Fitting a minibinder to a nonpolar helix with a charged border

Exposed leucine and methionine side chains give a binder something to bury, but when polar and charged groups surround them, covering the patch also means taking water away from its neighbors. That is the problem posed by this site on the fructose-specific EIIB component of the PTS system from Bacillota.

Target sequence: MGNVPNIVLTRVDNRLIHGQVATNWLKTYNANLCIVADDAVAEDSMQQTLLKLAAGNMQIRFFTIQKTIDIIYKASPSQKIAIICRTPIQVAKLVAGNVPITTVNIGNMHDDEGKKKLQRTVYADAEEIAAMKELIDKGVTVEYRMLPKDHSINMAALL

The starting design is a helical minibinder of 79 residues: SPPTPDEALFVRNARELLRLVRAFPPDSRRAKRARFDFRRVMEEDLHVRILRNNGFTEGEMAEIRRGGEIAAAEGYRPQ

Here is the predicted structure of the unmutated complex.
């Protein structure tokens, strides 16, 4: 195993990077590299363009889940990496691929057909709940906070 | 002042989306995708300001907004 990557933040947000919410998280954790790990975005130049605008001066990369797994141990020790995913399913895949994530922040998971409300901004279907349980079973802390200043809620009690 | 490289790319991409919506049948994948992207454009005031500052007319902005509204009604999701 090469260098251990310094992953300072892993966040689930169905809008990925938007407005002041995302930049507040990135600044609070002093990230200097943001990886958007999402297979659809990795192939979508328009979405990448919009996300770059939202990220401002943040250095940002758009990778598939598998590409993130393949390259994360190649990161420089000076890189303070934030990983942003759309769903906890994607985070569970990263962990299964040995990406060294210890804590996941659940910020936004939008409502849709068949989803259960878990928190004000968090709705999850059975697959998403199973992914969060898998993360917890592997020793990953799964917390809910929409903003860095918000009270942290451990999601384990709610699943 | 001149747009940043990221702003310039966004402006060019938004121009291409308008071309696609106008050029392809309304029920085509390309037109539906372009309208979905219009919806994403209209979600943030920053995007609207950049387009206006870079030569988009109010008529073009109305076309983008209308396209986004159509996308919402269509329920199209590329992913």

Every effect reported here rests on a computed assessment of a predicted interface, so neither structures nor outcomes are measured.

The target's nonpolar patch consists of Met46, Leu50 and Leu53. In the starting model, the binder's first helix covers it with Phe10, helped by Asn13 and Leu17, and the third helix adds His47 and Ile50. Around the border, binder Arg33 and Glu44 form salt bridges with target Asp44 and Arg15, respectively. Each mutant is made from the running best and compared with it, beginning with the starting design.

The double mutant L17Y/D37K is predicted to diminish binding. Binder Leu17 in the first helix and Asp37 in the second both rest against target Met46, and Asp37 also lies near the like charge of target Asp44. Lysine might be expected to relieve that repulsion, but the mutant has no reliably modelled position on the target. The cost could come from the lysine, the bulkier tyrosine or both.

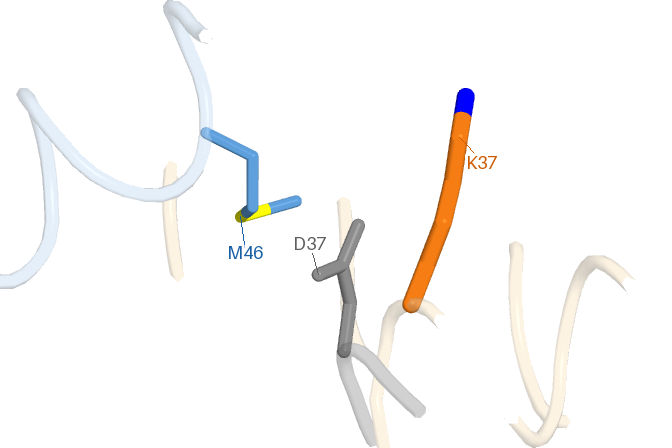
The D37K substitution beside target Met46, with the old side chain in gray, the new one in orange and the target in blue. Throughout, dashed lines are the polar contacts of just the one model drawn; only those that persist from model to model count as bonds in the text.

D6N/E7K has a negative predicted effect. In the binder's first helix, Asp6 lies against target Lys52, while Glu7 only grazes target Leu53. Removing two acids and adding a base may make this end of the helix a poorer neighbor for the target's lysine, although the new complex is too uncertain to confirm that.

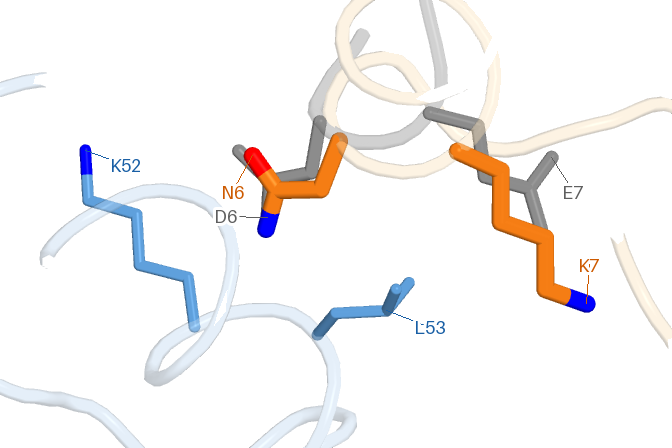
D6N and E7K near target Lys52 and Leu53.

H47I is predicted to diminish binding. His47, in the binder's third helix, contacts target Leu50, so isoleucine looks like a reasonable chemical match. Yet the mutant settles into no clear arrangement with the target. Being nonpolar is apparently not enough here, and the ring's shape or hydrogen bonding ability may matter.

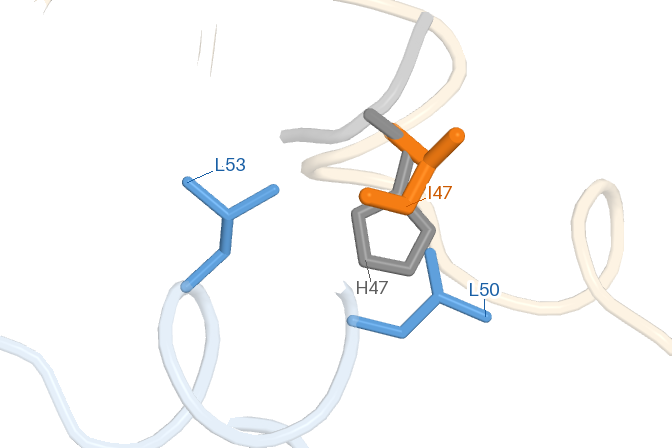
H47I beside target Leu50 and Leu53.

For R40N, the predicted effect is negative. Arg40 extends from the binder's second helix to lie along target Gln47 and hydrogen bond with it, at the price of approaching the positive charge of target Arg86. Asparagine removes the charge but is much shorter. Lost reach is a plausible cause, though there is no dependable model of the new contacts.

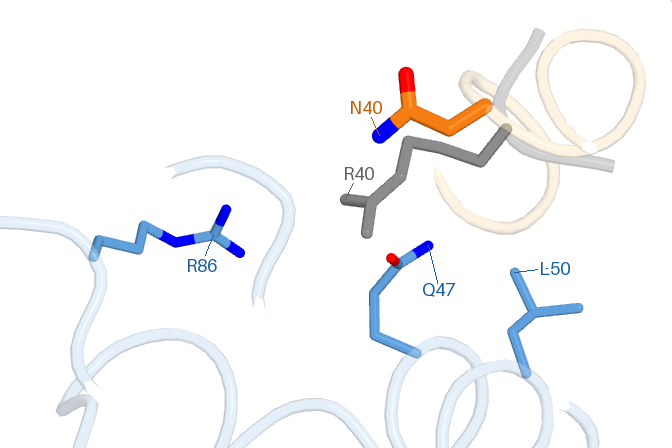
R40N with target Gln47, Leu50 and Arg86.

D6Y is predicted to diminish binding. A large neutral ring replaces the binder's small acid next to target Lys52, and the docking becomes uncertain. Together with D6N/E7K, this suggests that a negative charge suits the position.

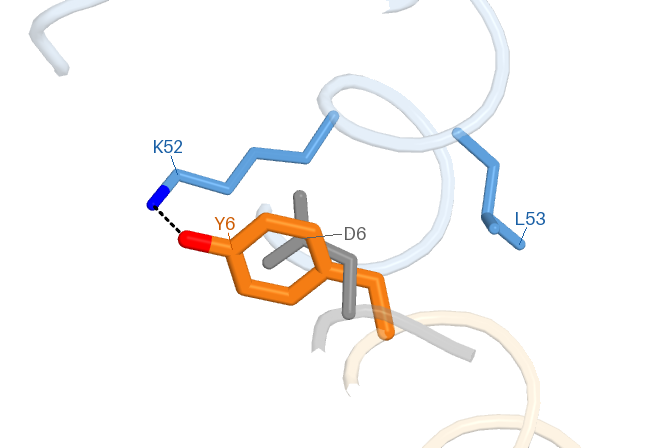
D6Y next to target Lys52 and Leu53.

E7F/N13L has a strongly negative predicted effect. Both substitutions make the binder's first helix more nonpolar. Glu7 has little contact to lose, but Asn13 touches target Met46 and forms a hydrogen bond to target Thr49 that a leucine side chain cannot make. The mutant cannot be placed with confidence, and neither substitution can be singled out.

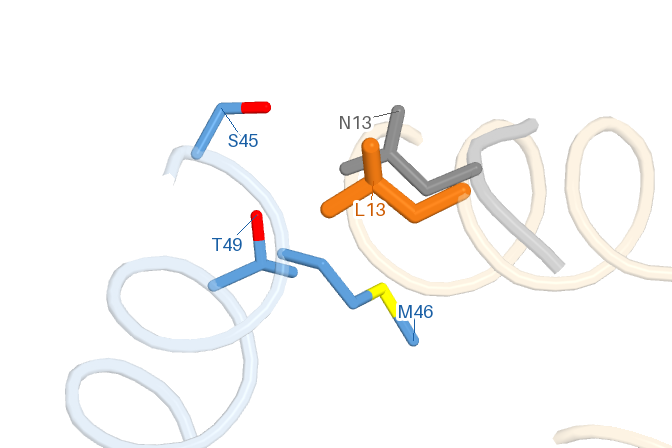
N13L, laid onto the earlier design's pose, with target Ser45, Met46 and Thr49.

E7V alone is predicted to diminish binding sharply. Binder Glu7 merely brushes target Leu53, yet with valine no convincing complex emerges. The contacts do not explain so large a loss, although valine's low preference for helices could contribute. The result also cautions against blaming the previous mutant entirely on N13L.

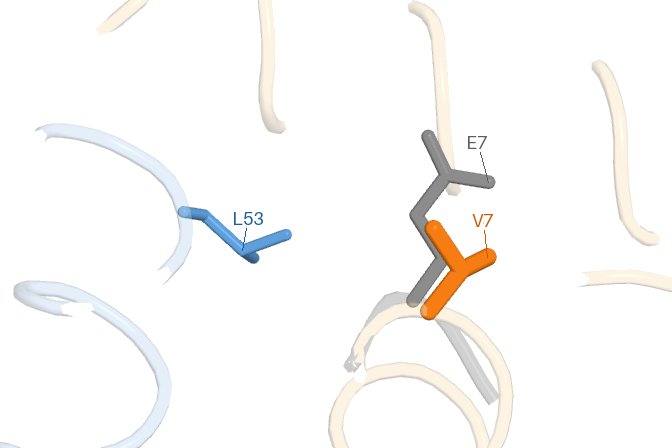
E7V near target Leu53.

The predicted effect of V41A is large and negative. Val41, in the binder's second helix, has only glancing contact with target Met46 and Leu50, and trimming it leaves the binding mode unresolved. It may support the binder's own packing, but its target contacts alone do not account for the outcome.

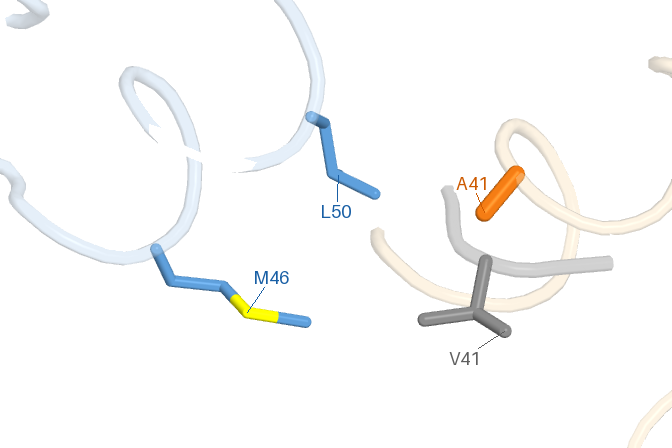
V41A with target Met46 and Leu50.

D37Q/E44W is predicted to diminish binding greatly. Glutamine removes the binder's negative charge near target Asp44, while tryptophan replaces the loop glutamate that pairs with target Arg15. Losing that salt bridge is a likely cost, but the substitutions come together and yield no trustworthy structure.

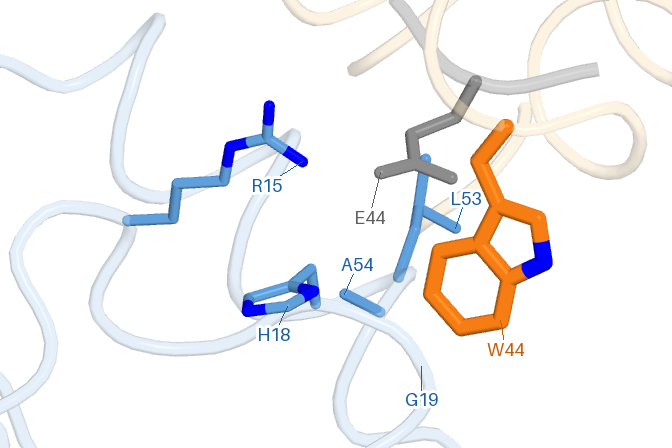
E44W among target Arg15, His18, Gly19, Leu53 and Ala54.

D37F is predicted to boost binding, and it becomes the running best. Where the binder's aspartate touched target Met46 and sat near a like charge, phenylalanine lies against both Met46 and Leu50. It probably helps by removing repulsion while covering more of the nonpolar patch. Lysine and glutamine also removed the acid, but they are polar and each came with a second substitution.

The surrounding interface shifts too. Binder Arg40 and Glu44 gain hydrogen bonds to the backbone of target Arg15 and Gly19, respectively, and binder His47 reaches target Leu53. Meanwhile, binder Asp6 leaves target Lys52, and binder Phe10 withdraws from target Met46 and Thr49.

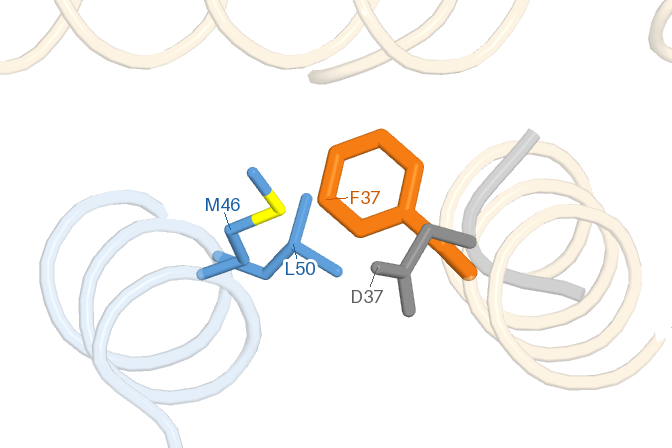
D37F beside target Met46 and Leu50.

Adding H47Y has a strongly positive predicted effect, and the running best now carries D37F/H47Y. By this stage, binder His47 contacts target Leu50 and Leu53 and hydrogen bonds to the Leu50 backbone, and tyrosine does all the same things. Elsewhere, binder Leu9 meets target Thr49, while binder Arg40 loses its bond to the backbone of target Arg15.

Such similar contacts do not explain the size of the gain. One inference is that the larger ring fits the leucines more closely while still donating a hydrogen bond, a combination that isoleucine could not offer.

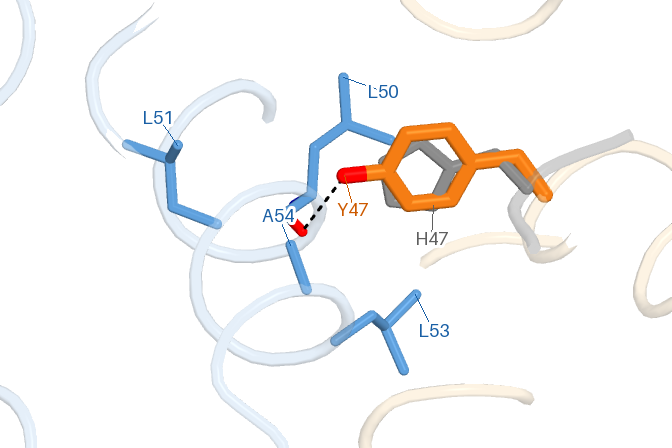
H47Y with target Leu50, Leu51, Leu53 and Ala54.

N13H is predicted to diminish binding. In the running best, binder Asn13 rests on target Met46. Histidine keeps that contact and adds target Thr49, and the backbone of binder Glu43 gains a hydrogen bond to target Arg15. Nothing in these changes accounts for the loss, a reminder that added contacts need not improve a design.

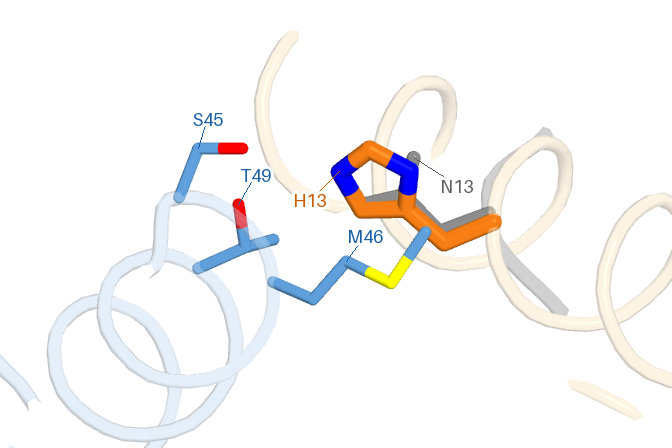
N13H near target Ser45, Met46 and Thr49.

F10M/R40M is predicted to boost binding, and both substitutions join the running best. In the binder's first helix, Met10 covers target Leu50 and Leu53, as phenylalanine did. In the second, Met40 gives up arginine's hydrogen bond to target Gln47 and instead nestles against Gln47, Leu50 and Leu51. Binder Asp6 returns to target Lys52, now with a salt bridge, and binder Phe36 meets target Gln47, while binder Tyr47 slips away from target Leu53.

Methionine at position 40 sheds the charge while keeping much of the reach that asparagine lacked, which could explain why the two fare differently. Still, neither methionine is introduced alone, so the gain belongs to the pair.

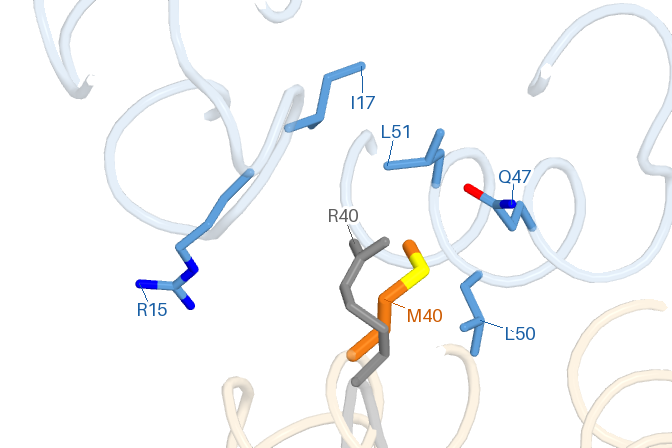
R40M among target Arg15, Ile17, Gln47, Leu50 and Leu51.

For F37T/Y47A, the predicted effect is strongly negative. Binder Thr37 still touches target Met46 but no longer reaches Leu50. Binder Ala47 loses tyrosine's hydrogen bond to the target backbone and only skims Leu50 and Leu53. Other contacts shift as well, but the simplest reading is that removing both rings leaves target Leu50 poorly covered.

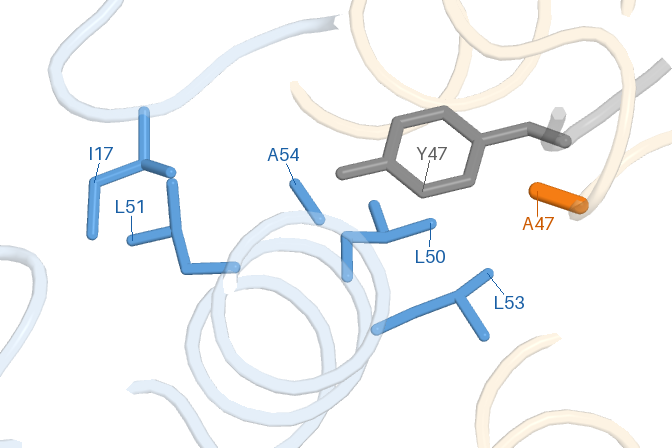
Y47A with target Ile17, Leu50, Leu51, Leu53 and Ala54.

F36L/Y47F is predicted to diminish binding severely. Leucine replaces the second-helix ring that lies against target Gln47, and phenylalanine lacks the hydroxyl that binder Tyr47 offers to the backbone of target Leu50. Conservative as both look, the complex is no longer well defined. This fits a role for the hydroxyl, although F36L may share the responsibility.

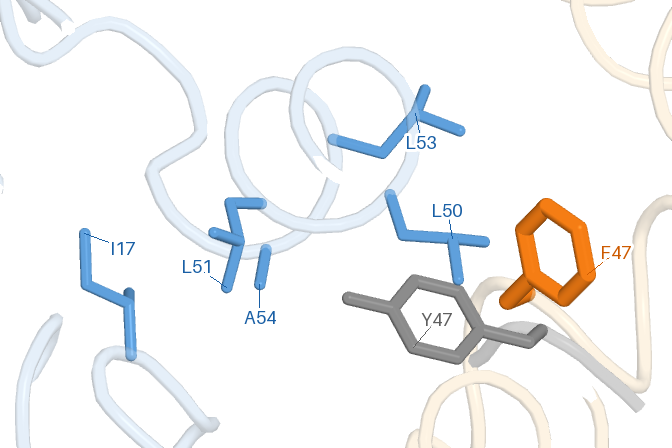
Y47F, laid onto the earlier design's pose, with target Ile17, Leu50, Leu51, Leu53 and Ala54.

F36Q has a negative predicted effect. Binder Phe36 leans on target Gln47, whereas glutamine finds no lasting partner on the target. A new hydrogen bond from the backbone of binder Pro78 to target Arg86 does not appear to compensate. A broad ring may thus serve better than a flexible amide, even opposite a polar residue.

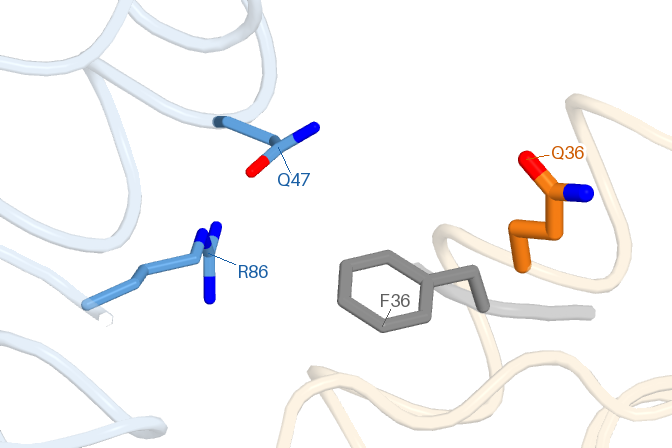
F36Q near target Gln47 and Arg86.

E44P is predicted to diminish binding by a wide margin. From its loop, binder Glu44 forms a salt bridge with target Arg15 and touches target His18. Proline removes the charge and restricts the backbone, and no reliable bound arrangement remains. Either change could matter, but loss of the acid is a feature shared with the earlier mutant containing E44W.

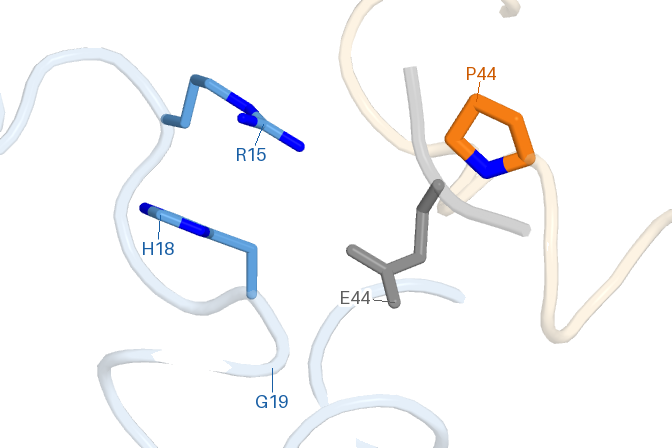
E44P, laid onto the earlier design's pose, with target Arg15, His18 and Gly19.

M10F/I50R has a large negative predicted effect. The binder's restored Phe10 contacts target Leu50 and Leu53 just as methionine does, and Arg50 in its third helix only grazes Leu53, like the isoleucine before it. Binder Tyr47 regains target Leu53, but binder Asp6 loses both that leucine and its salt bridge to target Lys52, and binder Phe36 parts from target Gln47. These indirect losses, or a new charge near the nonpolar patch, may be responsible, and the two substitutions cannot be separated.

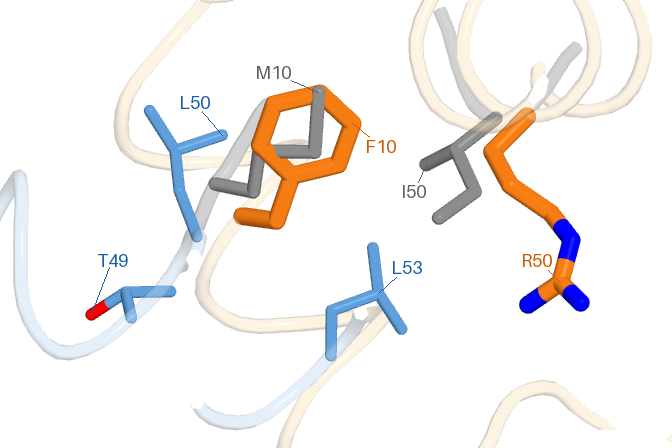
M10F and I50R with target Thr49, Leu50 and Leu53.

The best design overall carries F10M/D37F/R40M/H47Y. Its interface is modelled with confidence, and its predicted binding is far better than that of the starting design.

Final sequence: SPPTPDEALMVRNARELLRLVRAFPPDSRRAKRARFFFRMVMEEDLYVRILRNNGFTEGEMAEIRRGGEIAAAEGYRPQ

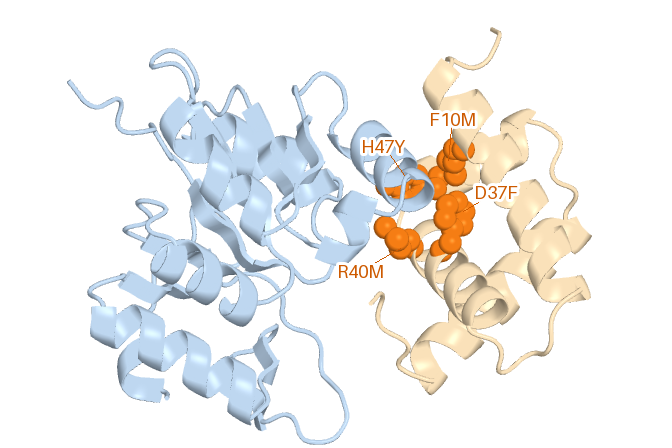
The whole final complex, with the target in pale blue, the binder in pale orange and the side chains that differ from the start as orange spheres.

The predictions favor a binder that surrounds target Leu50 with substantial, mostly nonpolar side chains and extends that cover over Met46, Leu51 and Leu53. On the binder, the clearest evidence supports phenylalanine at position 37 and tyrosine at 47, where a ring is combined with a hydrogen bond to the target backbone. Methionines at 10 and 40 are favored as a pair, and phenylalanine at 36 suits the surface of target Gln47. At the border, the favored design keeps complementary charges: binder Glu43 and Glu44 with target Arg15, binder Asp6 with target Lys52, and binder Arg33 with target Asp44, although Glu43 and Arg33 are never varied.

The predictions argue against shrinking the binder's aromatic side chains at 36, 37 and 47, giving up its acids at 6 and 44, or shortening position 40 to asparagine. They also favor keeping binder Asn13, along with Glu7 and Val41, two residues that hardly touch the target in the starting model yet are predicted to be costly to replace.